# Mutating an antibody Fv against a bacterial HNH endonuclease

Target, a bacterial HNH endonuclease: MSFLNSVDEATQRKEKEKARELRQTAWWKGQKGMGRCFYCHGKTPADQLTMDHKVPIVRGGKSTKKNIVPACKDCNNEKKFLLLDEWIVQREAEGRPLACAGKALE

Starting Fv (heavy chain H: and light chain L:, each numbered sequentially): VH: QVQLVQSGAEVKKPGASVKVSCKASGYNFTLLGINWVRQAPGQGLEWMGEIDILMDSAYYDEKFQGRVTMTRDTSISTAYMELSRLRSDDTAVYYCARESLSEGYTFEYWGQGTTVTVSS VL: DIQMTQSPSFLSASVGDRVTITCRASQSIDSDLAWYQQKPEKAPKRLIYKASNLVSGVPSRFSGSGSGTEFTLTISSLQPEDFATYYCQQDHNDYDTFGQGTKLEIK

Backbone model:
């Protein structure tokens, strides 16, 4: 993991609390109900989708609808605290491009 | 390179609707949301809403709720904004903008703008 | 709702001047603020993100500072191409909000 934690702990707690509140909303339940991982595009039952921050909280991401996507467990575990552009580059270097990126931005 | 190319200028009468298109290229269209921002003559920038391209779900500023619809067609990498029941104060340049991947939710790329004129 | 208020709305200055534009948020937005430059009949161009980070390719005479509710954009030595309208934008929540703009004109 090659990231710097630039966000203080009080801000991280605030964002985690906002994420917990967002999990209880009809909006989030609707996002999971589409049954699809944002990153791999794989069909994933709603109860197996996790809430993931595209920009991680530790990297300055906010718990907003713009930054929240449903992700399968495998994608969530592999992405960890990477920014999405970092992960896209990593996956392409490994010959395993992410479905959400489609064809490389070249 | 990333480009957002918008449809051409429109002249409409009050009460009509307008649908502006925004064709994206140079990146995977479903990766990032498309935002719509308008600017009336001599006025500031006004955010109208965003569409999440992958999930086909949209978010509108309260001012436009009920009159605006944002959609997309992933087969041609194109987003749309439709504004109904037009009035003269809807005369503006309408921009589509793509959010940043890692630099906040700020608008890294903008379309060239589409002028919509609403007149009797 | 987060409201963004810029000041001044209008600024007249000479080439070489140091110019400061301010943006105030109605509640704390941490450092979730961007600055844009817009020239007539052109789309806005992003200058600064996260309050103080300079976008690649933007001249170093531009700088941003602030956090919480008070933010500034500074142009250290004004150039002829800097005459434009400047906007702040908060990206703290689900609704993007722009300030009303600051028009910078040549004296």
């Amino acid at each position: 993991m090659s990231f710097l934690n630039s966000v203080d702990e009080a801000t991280q707690r605030k964002e985690k609390e906002k994420a917990r509140e967002l999990r209880q909303t009809a909006w989030w339940k609707g996002q999971k109900g589409m049954g699809r991982c944002f990153y791999c595009h794989g069909k994933t039952p709603a109860d197996q989708l996790t809430m993931d921050h595209k920009v991680p909280i530790v990297r300055g991401g906010k718990s907003t609808k713009k930054n929240i996507v449903p992700a399968c467990k495998d994608c969530n575990n592999e992405k960890k605290f990477l920014l999405l552009d970092e992960w896209i580059v990593q996956r392409e270097a490994e010959g395993r491009p992410l479905a959400c990126a489609g064809k490389a931005l070249e | 390179q990333v480009q957002l190319v918008q449809s051409g200028a429109e002249v409409k009468k009050p009460g009509a609707s307008v649908k502006v298109s925004c064709k994206a290229s140079g990146y995977n269209f479903t990766l990032l949301g498309i935002n719509w921002v308008r600017q009336a003559p001599g006025q500031g920038l006004e955010w109208m809403g965003e569409i999440d391209i992958l999930m086909d779900s949209a978010y509108y500023d309260e001012k436009f709720q009920g009159r605006v619809t944002m959609t997309r067609d992933t087969s041609i990498s194109t987003a749309y904004m439709e504004l109904s029941r037009l009035r003269s104060d809807d005369t503006a340049v309408y921009y589509c903008a793509r959010e940043s991947l890692s630099e906040g939710y700020t608008f890294e790329y903008w379309g060239q703008g589409t002028t919509v004129t609403v007149s009797s | 709702d987060i409201q963004m208020t810029q000041s001044p709305s209008f600024l007249s200055a000479s080439v070489g001047d140091r110019v400061t534009i301010t943006c105030r948020a109605s509640q704390s937005i941490d450092s979730d603020l961007a600055w844009y430059q817009q020239k007539p009949e052109k789309a806005p161009k992003r200058l600064i993100y996260k309050a103080s980070n300079l976008v690649s390719g933007v001249p170093s005479r531009f700088s941003g500072s602030g956090s919480g509710t008070e933010f500034t954009l500074t142009i250290s030595s004004l150039q002829p191409e800097d005459f434009a309208t400047y906007y702040c934008q908060q990206d703290h929540n689900d609704y993007d909000t722009f300030g009303q703009g600051t028009k910078l004109e040549i004296k």

All structures and effects on binding were computational predictions, not measurements.

## H:L101D

H:L101D was predicted to be strongly deleterious, so the starting design remained the parent. In CDR-H3, the leucine had rested against target L84 and D85. The mutant could not be placed reliably on the target. Aspartate probably failed because it removed a nonpolar partner for L84 and brought a negative charge beside D85.

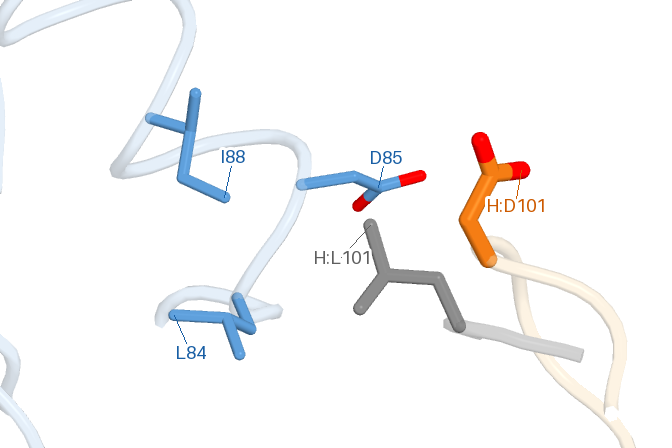
H:L101D beside target L84, D85 and I88, with the old side chain gray, the new one orange and target residues blue. Here and below, any dashes link polar atoms that lie close in one sampled model; the text goes by what most predictions agree on, which may be fewer bonds.

## H:Y105S/L:D94Q

The double mutant H:Y105S/L:D94Q was expected to reduce affinity sharply and was discarded. H:Y105 in CDR-H3 had lain against target K66 and hydrogen-bonded to N67. L:D94 in CDR-L3 had contacted target T64 and bonded to the K65 backbone. No dependable complex emerged, and either the lost ring or the altered backbone partner could have been responsible.

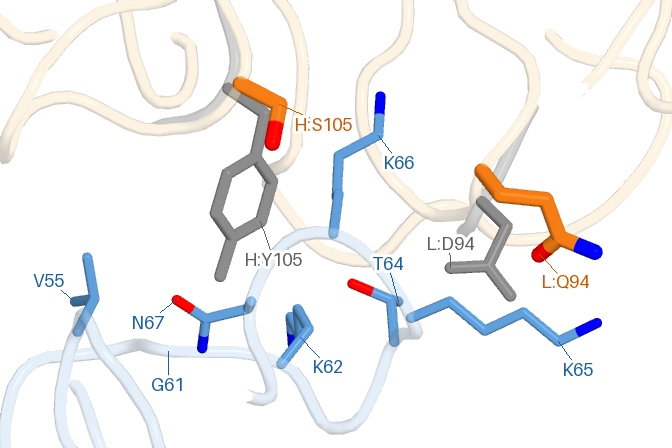
H:Y105S/L:D94Q with target T64, K65, K66 and N67.

## H:L101P

H:L101P was predicted to be highly deleterious and was not kept. Its binding mode was uncertain. Although nonpolar, proline lacks the reach that let leucine meet target L84 and D85, and its constrained backbone may also have distorted CDR-H3.

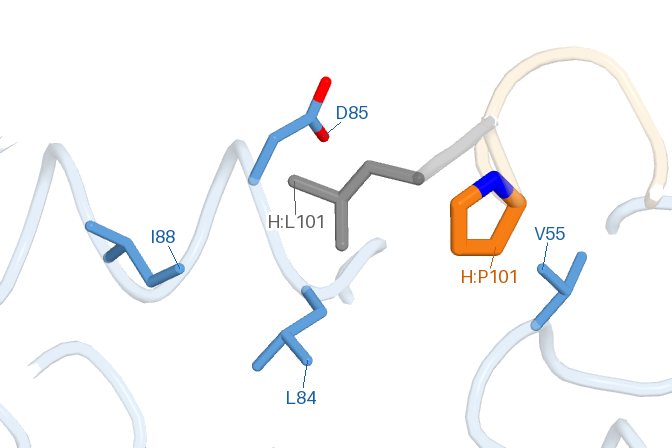
H:L101P superimposed on the parent's pose, near target V55, L84, D85 and I88.

## H:N35Y/H:E50D

Reduced affinity was expected for H:N35Y/H:E50D, and the parent was retained. H:E50 in CDR-H2 had formed a salt bridge with target K66, which H:N35 in CDR-H1 only grazed. The shorter aspartate may have fallen short of the lysine, or the tyrosine may have crowded it, but the mutant's structure was too uncertain to tell.

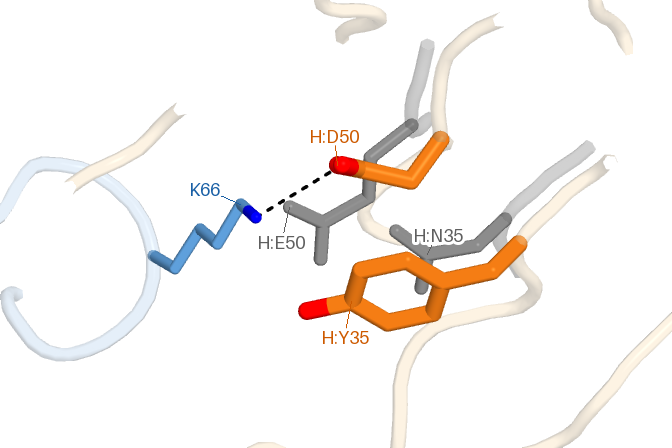
H:N35Y/H:E50D around target K66.

## H:S102E/H:Y105R

The CDR-H3 pair H:S102E/H:Y105R was predicted to be deleterious and was dropped. H:S102 had hydrogen-bonded to target D85, whereas glutamate set one acid beside another. H:R105 preserved the hydrogen bond to target N67 but came close to the positive K54. Charge repulsion at either site was a plausible cause.

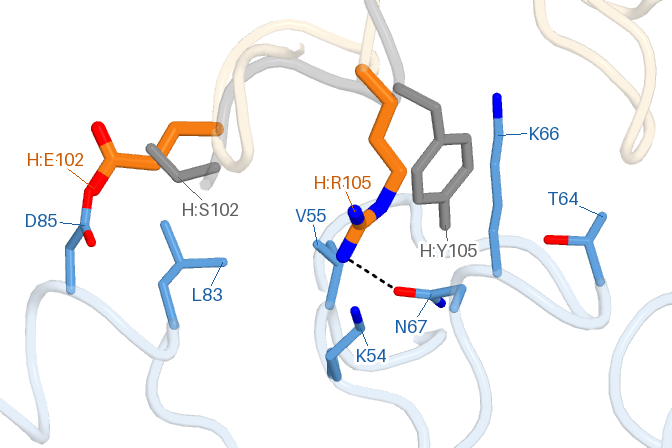
H:S102E/H:Y105R with target K54, K66, N67, L83 and D85.

## H:S57T

H:S57T was predicted to be neutral and was not carried forward. The CDR-H2 serine had only brushed target Q31, and threonine made no lasting contact, so there was apparently little to lose or gain.

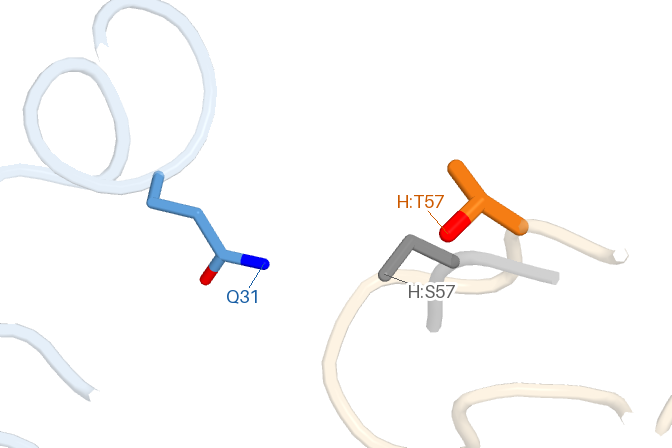
H:S57T near target Q31.

## H:Y105F

H:Y105F was expected to enhance affinity, and this mutant became the parent. Removing the hydroxyl cost the hydrogen bond to target N67, but the ring stayed against K66 and N67 and now also met K54 and V55. The backbone of L:N93 gained a hydrogen bond to target K66. The site seemed to reward ring packing more than the hydroxyl, which is reasonable because valine and the hydrocarbon stems of lysines offer nonpolar surface.

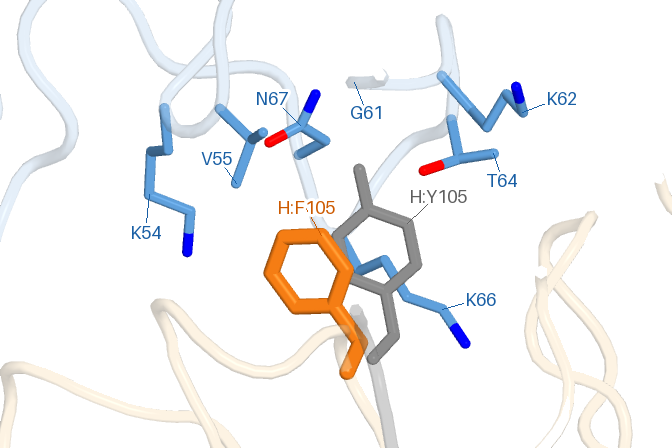
H:Y105F among target K54, V55, K66 and N67.

## H:L54V/H:S57Q

Together, H:L54V/H:S57Q were predicted to be beneficial, and both CDR-H2 mutations entered the parent. Valine retained leucine's contact with target F38, and its backbone formed a hydrogen bond with that of L105. Glutamine, longer than serine or threonine, reached far enough to hydrogen-bond to target Q31.

The Fv also shifted. H:T30 met target K103, H:M55 met F38, and H:L31 moved from F38 and C100 to I88. The gain could not be assigned to either mutation alone.

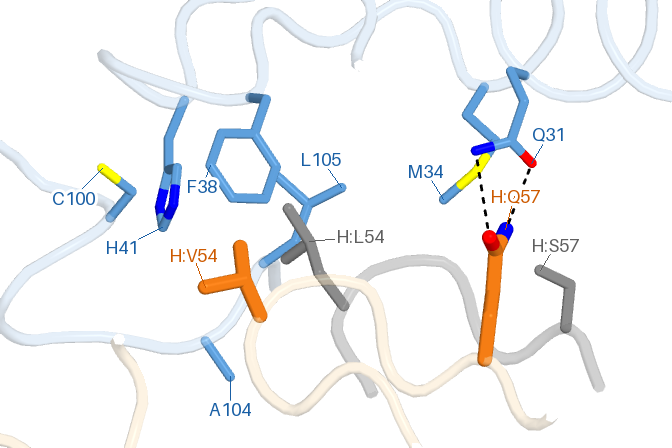
H:L54V/H:S57Q with target Q31, F38 and L105.

## L:D30A/L:H92W

A large reduction in affinity was expected for L:D30A/L:H92W, which was rejected. L:D30 in CDR-L1 had formed salt bridges with target K14 and K62, despite lying near the acidic E15. Alanine had no stable contact, while tryptophan in CDR-L3 lay against target K62 as histidine had. Lost charge pairing was a likely cause, although the larger ring may have contributed.

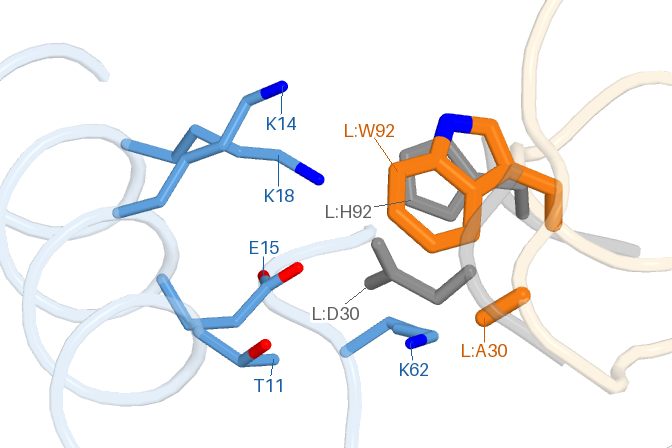
L:D30A/L:H92W with target K14, E15, K18 and K62.

## H:V54N/L:D30N

H:V54N/L:D30N was predicted to be deleterious, leaving the parent unchanged. H:N54 still touched target F38 and gained a hydrogen bond to R36, but the backbone bond to L105 disappeared and the Fv shifted. L:N30, similar to aspartate in shape but uncharged, lost the salt bridges to target K14 and K62. This again suggested a role for that charge, without isolating it.

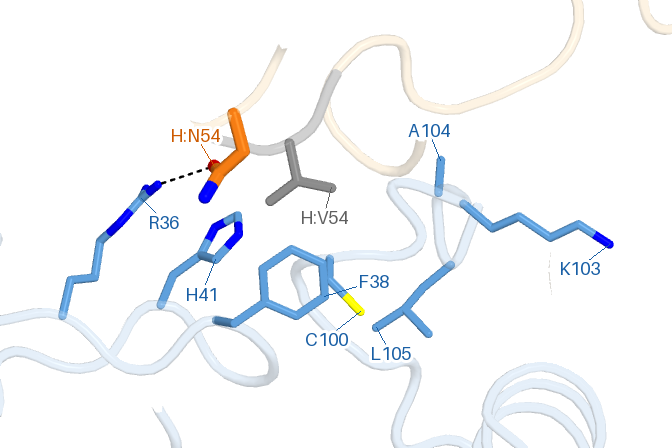
H:V54N near target R36, F38 and L105.

## H:M55F/H:F105W

H:M55F/H:F105W was expected to reduce affinity greatly and was set aside. H:M55 in CDR-H2 had nestled among target M34, F38, P70 and L105, whereas phenylalanine kept only M34 and P70. H:W105 contacted target K54, K66 and N67. The Fv moved, and H:V54 lost its backbone bond to target L105. One or both of the bulkier side chains may have been incompatible with the parent's fit.

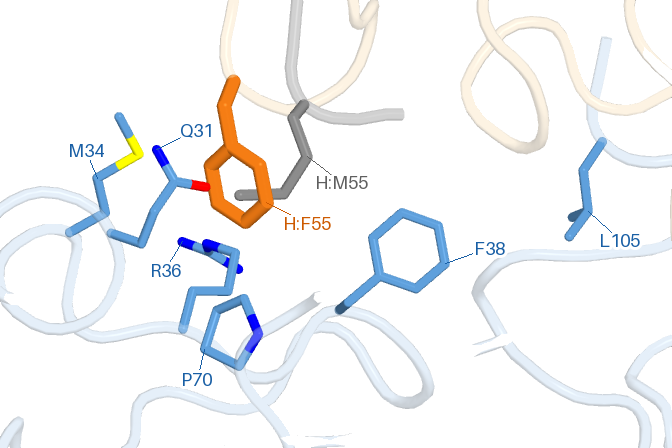
H:M55F with target M34, F38, P70 and L105.

## H:N28R

H:N28R was predicted to be strongly deleterious, and the parent stood. The CDR-H1 asparagine had scarcely reached target A101. Arginine formed a salt bridge with target E92, bonded to the G102 backbone and lay along I88, A101 and A104.

These added contacts did not explain the outcome. However, target L105 left H:V54 and H:M55 for H:Y27, H:F29 and H:S77, and this rearrangement of the target's C-terminal tail may have outweighed the local gains.

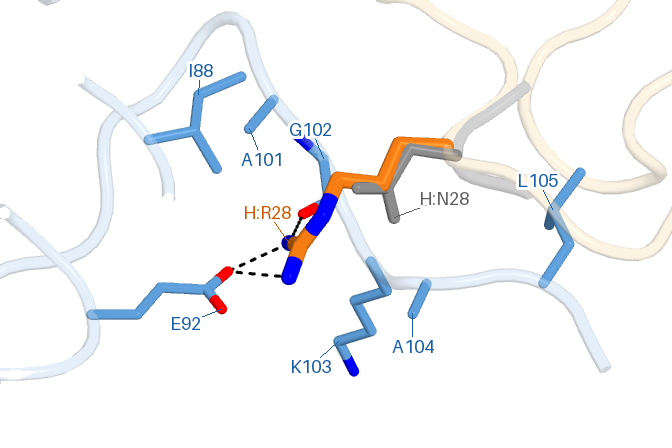
H:N28R with target I88, E92, A101, G102 and L105.

## H:L101I/H:S102G

The CDR-H3 mutant H:L101I/H:S102G was expected to reduce affinity and was not adopted. Leucine had contacted target K54, L84 and D85, but isoleucine reached only L84. Glycine gave up serine's hydrogen bond to target D85. Altered branching, the missing bond or a more flexible loop could each have contributed.

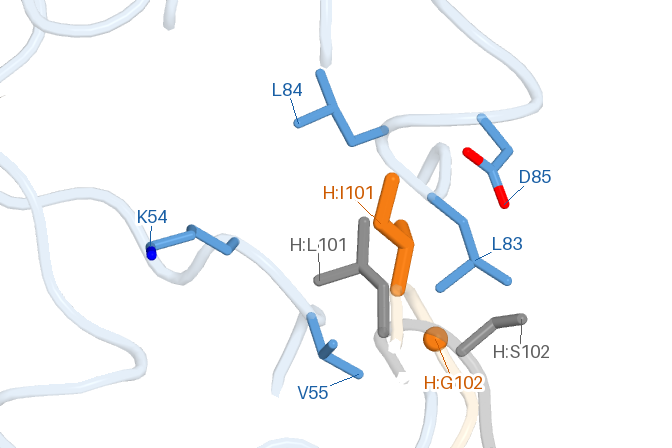
H:L101I/H:S102G with target K54, L83, L84 and D85.

## H:S102T/L:D94M

A strongly deleterious effect was predicted for H:S102T/L:D94M, so neither mutation was kept. In the parent, H:S102 hydrogen-bonded to target D85 and L:D94 to the backbone of target K65. The mutant had no well-defined placement. Methionine is a poor substitute for aspartate as a hydrogen-bond acceptor, which may have mattered, but threonine's extra methyl group could not be ruled out.

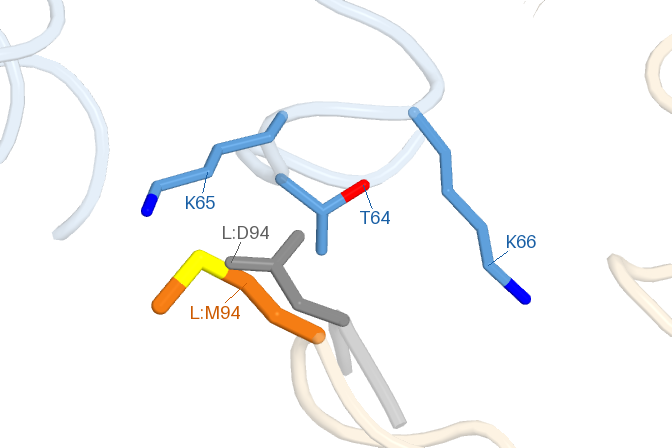
L:D94M beside target T64, K65 and K66.

## H:N28R/H:M55R

H:N28R/H:M55R was predicted to be beneficial and became the new parent. H:R28 paired with target E92 and touched A101. Like methionine, H:R55 lay against target M34 and F38, but it also hydrogen-bonded to Q31 and to the backbones of K65 and I68, despite the nearby positive K54. This time, target L105 stayed with H:V54.

Because H:N28R alone had fared poorly, H:M55R accounted for the reversal, probably by combining a nonpolar stem with a hydrogen-bonding tip. Whether H:R28 helped in this setting remained unknown, since H:M55R was not tried alone.

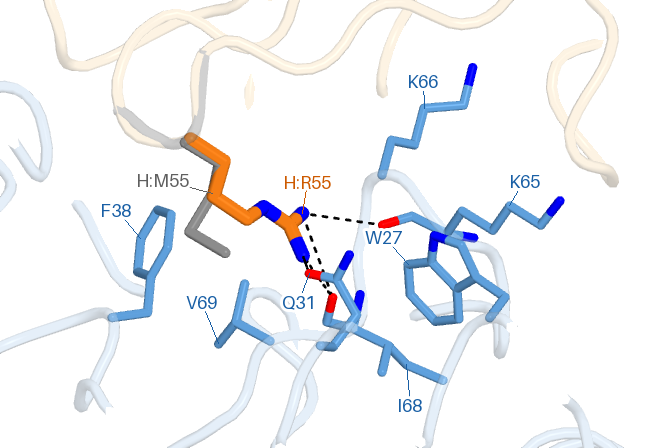
H:M55R with target Q31, F38, K65 and I68.

## H:V54Y

H:V54Y was expected to reduce affinity and was discarded. Valine had fitted among target F38, C100 and L105, with its backbone bonded to L105. Tyrosine retained only F38. H:R28 also lost its salt bridge to target E92, and H:T30 its bonds to the target backbone at C100 and A101. The large ring probably displaced the target's tail.

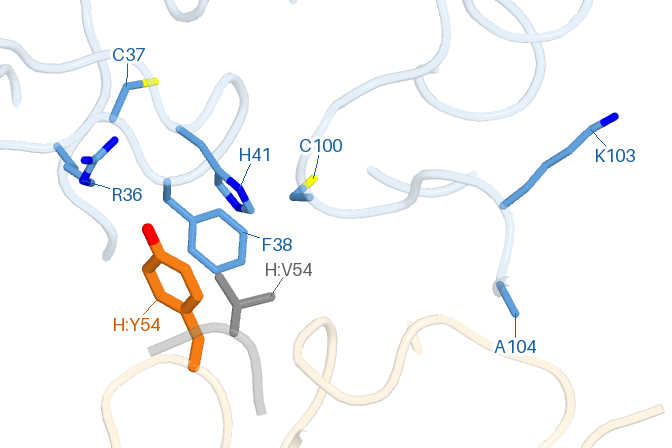
H:V54Y near target F38, H41 and C100.

## H:N28R/H:L54V/H:M55R/H:S57Q/H:Y105F

The best design combined these heavy-chain mutations with the original light chain. Its interface was modelled with confidence, and its affinity was expected to be greatly enhanced over that of the starting Fv.

Final Fv: VH: QVQLVQSGAEVKKPGASVKVSCKASGYRFTLLGINWVRQAPGQGLEWMGEIDIVRDQAYYDEKFQGRVTMTRDTSISTAYMELSRLRSDDTAVYYCARESLSEGFTFEYWGQGTTVTVSS VL: DIQMTQSPSFLSASVGDRVTITCRASQSIDSDLAWYQQKPEKAPKRLIYKASNLVSGVPSRFSGSGSGTEFTLTISSLQPEDFATYYCQQDHNDYDTFGQGTKLEIK

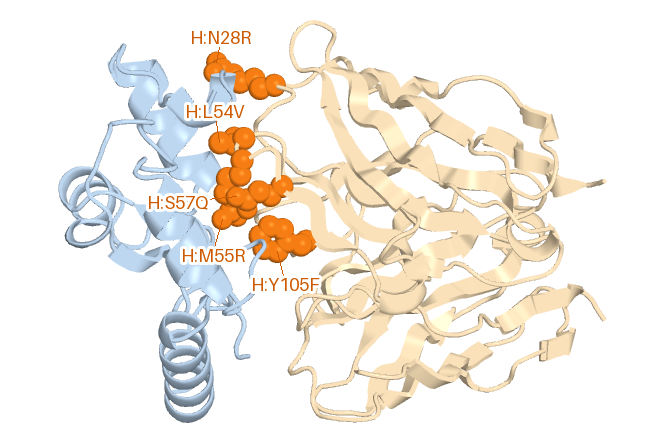
The final complex, with the target pale blue, the Fv pale orange and the mutated side chains as orange spheres.

The predictions favored acidic side chains facing the target's lysine-rich loop. L:D30 and L:D32 paired with target K62, L:D96 and H:E50 met K66, and L:D94 bonded to the K65 backbone. Next to these, they favored nonpolar side chains of the appropriate shape: leucine at H:101 against target V55 and L84, and phenylalanine at H:105 against V55, K66 and N67.

In CDR-H2, the preferred combination was a compact valine at H:54, against target F38 and L105, with long hydrogen-bonding residues at H:55 and H:57 reaching target Q31. Arginine at H:28, opposite target E92, was favored only in the company of H:R55.

The predictions argued against aspartate or proline at H:101 and tyrosine at H:54. Less certainly, because the evidence came from paired mutations, they also disfavored neutralizing L:D30 or L:D94, shortening H:E50, replacing H:S102, putting a ring at H:55, and placing a small, charged or oversized residue at H:105. Once the backbone bond between H:V54 and target L105 had formed, every mutant seen to lose it was predicted to bind more weakly, even when it gained contacts elsewhere.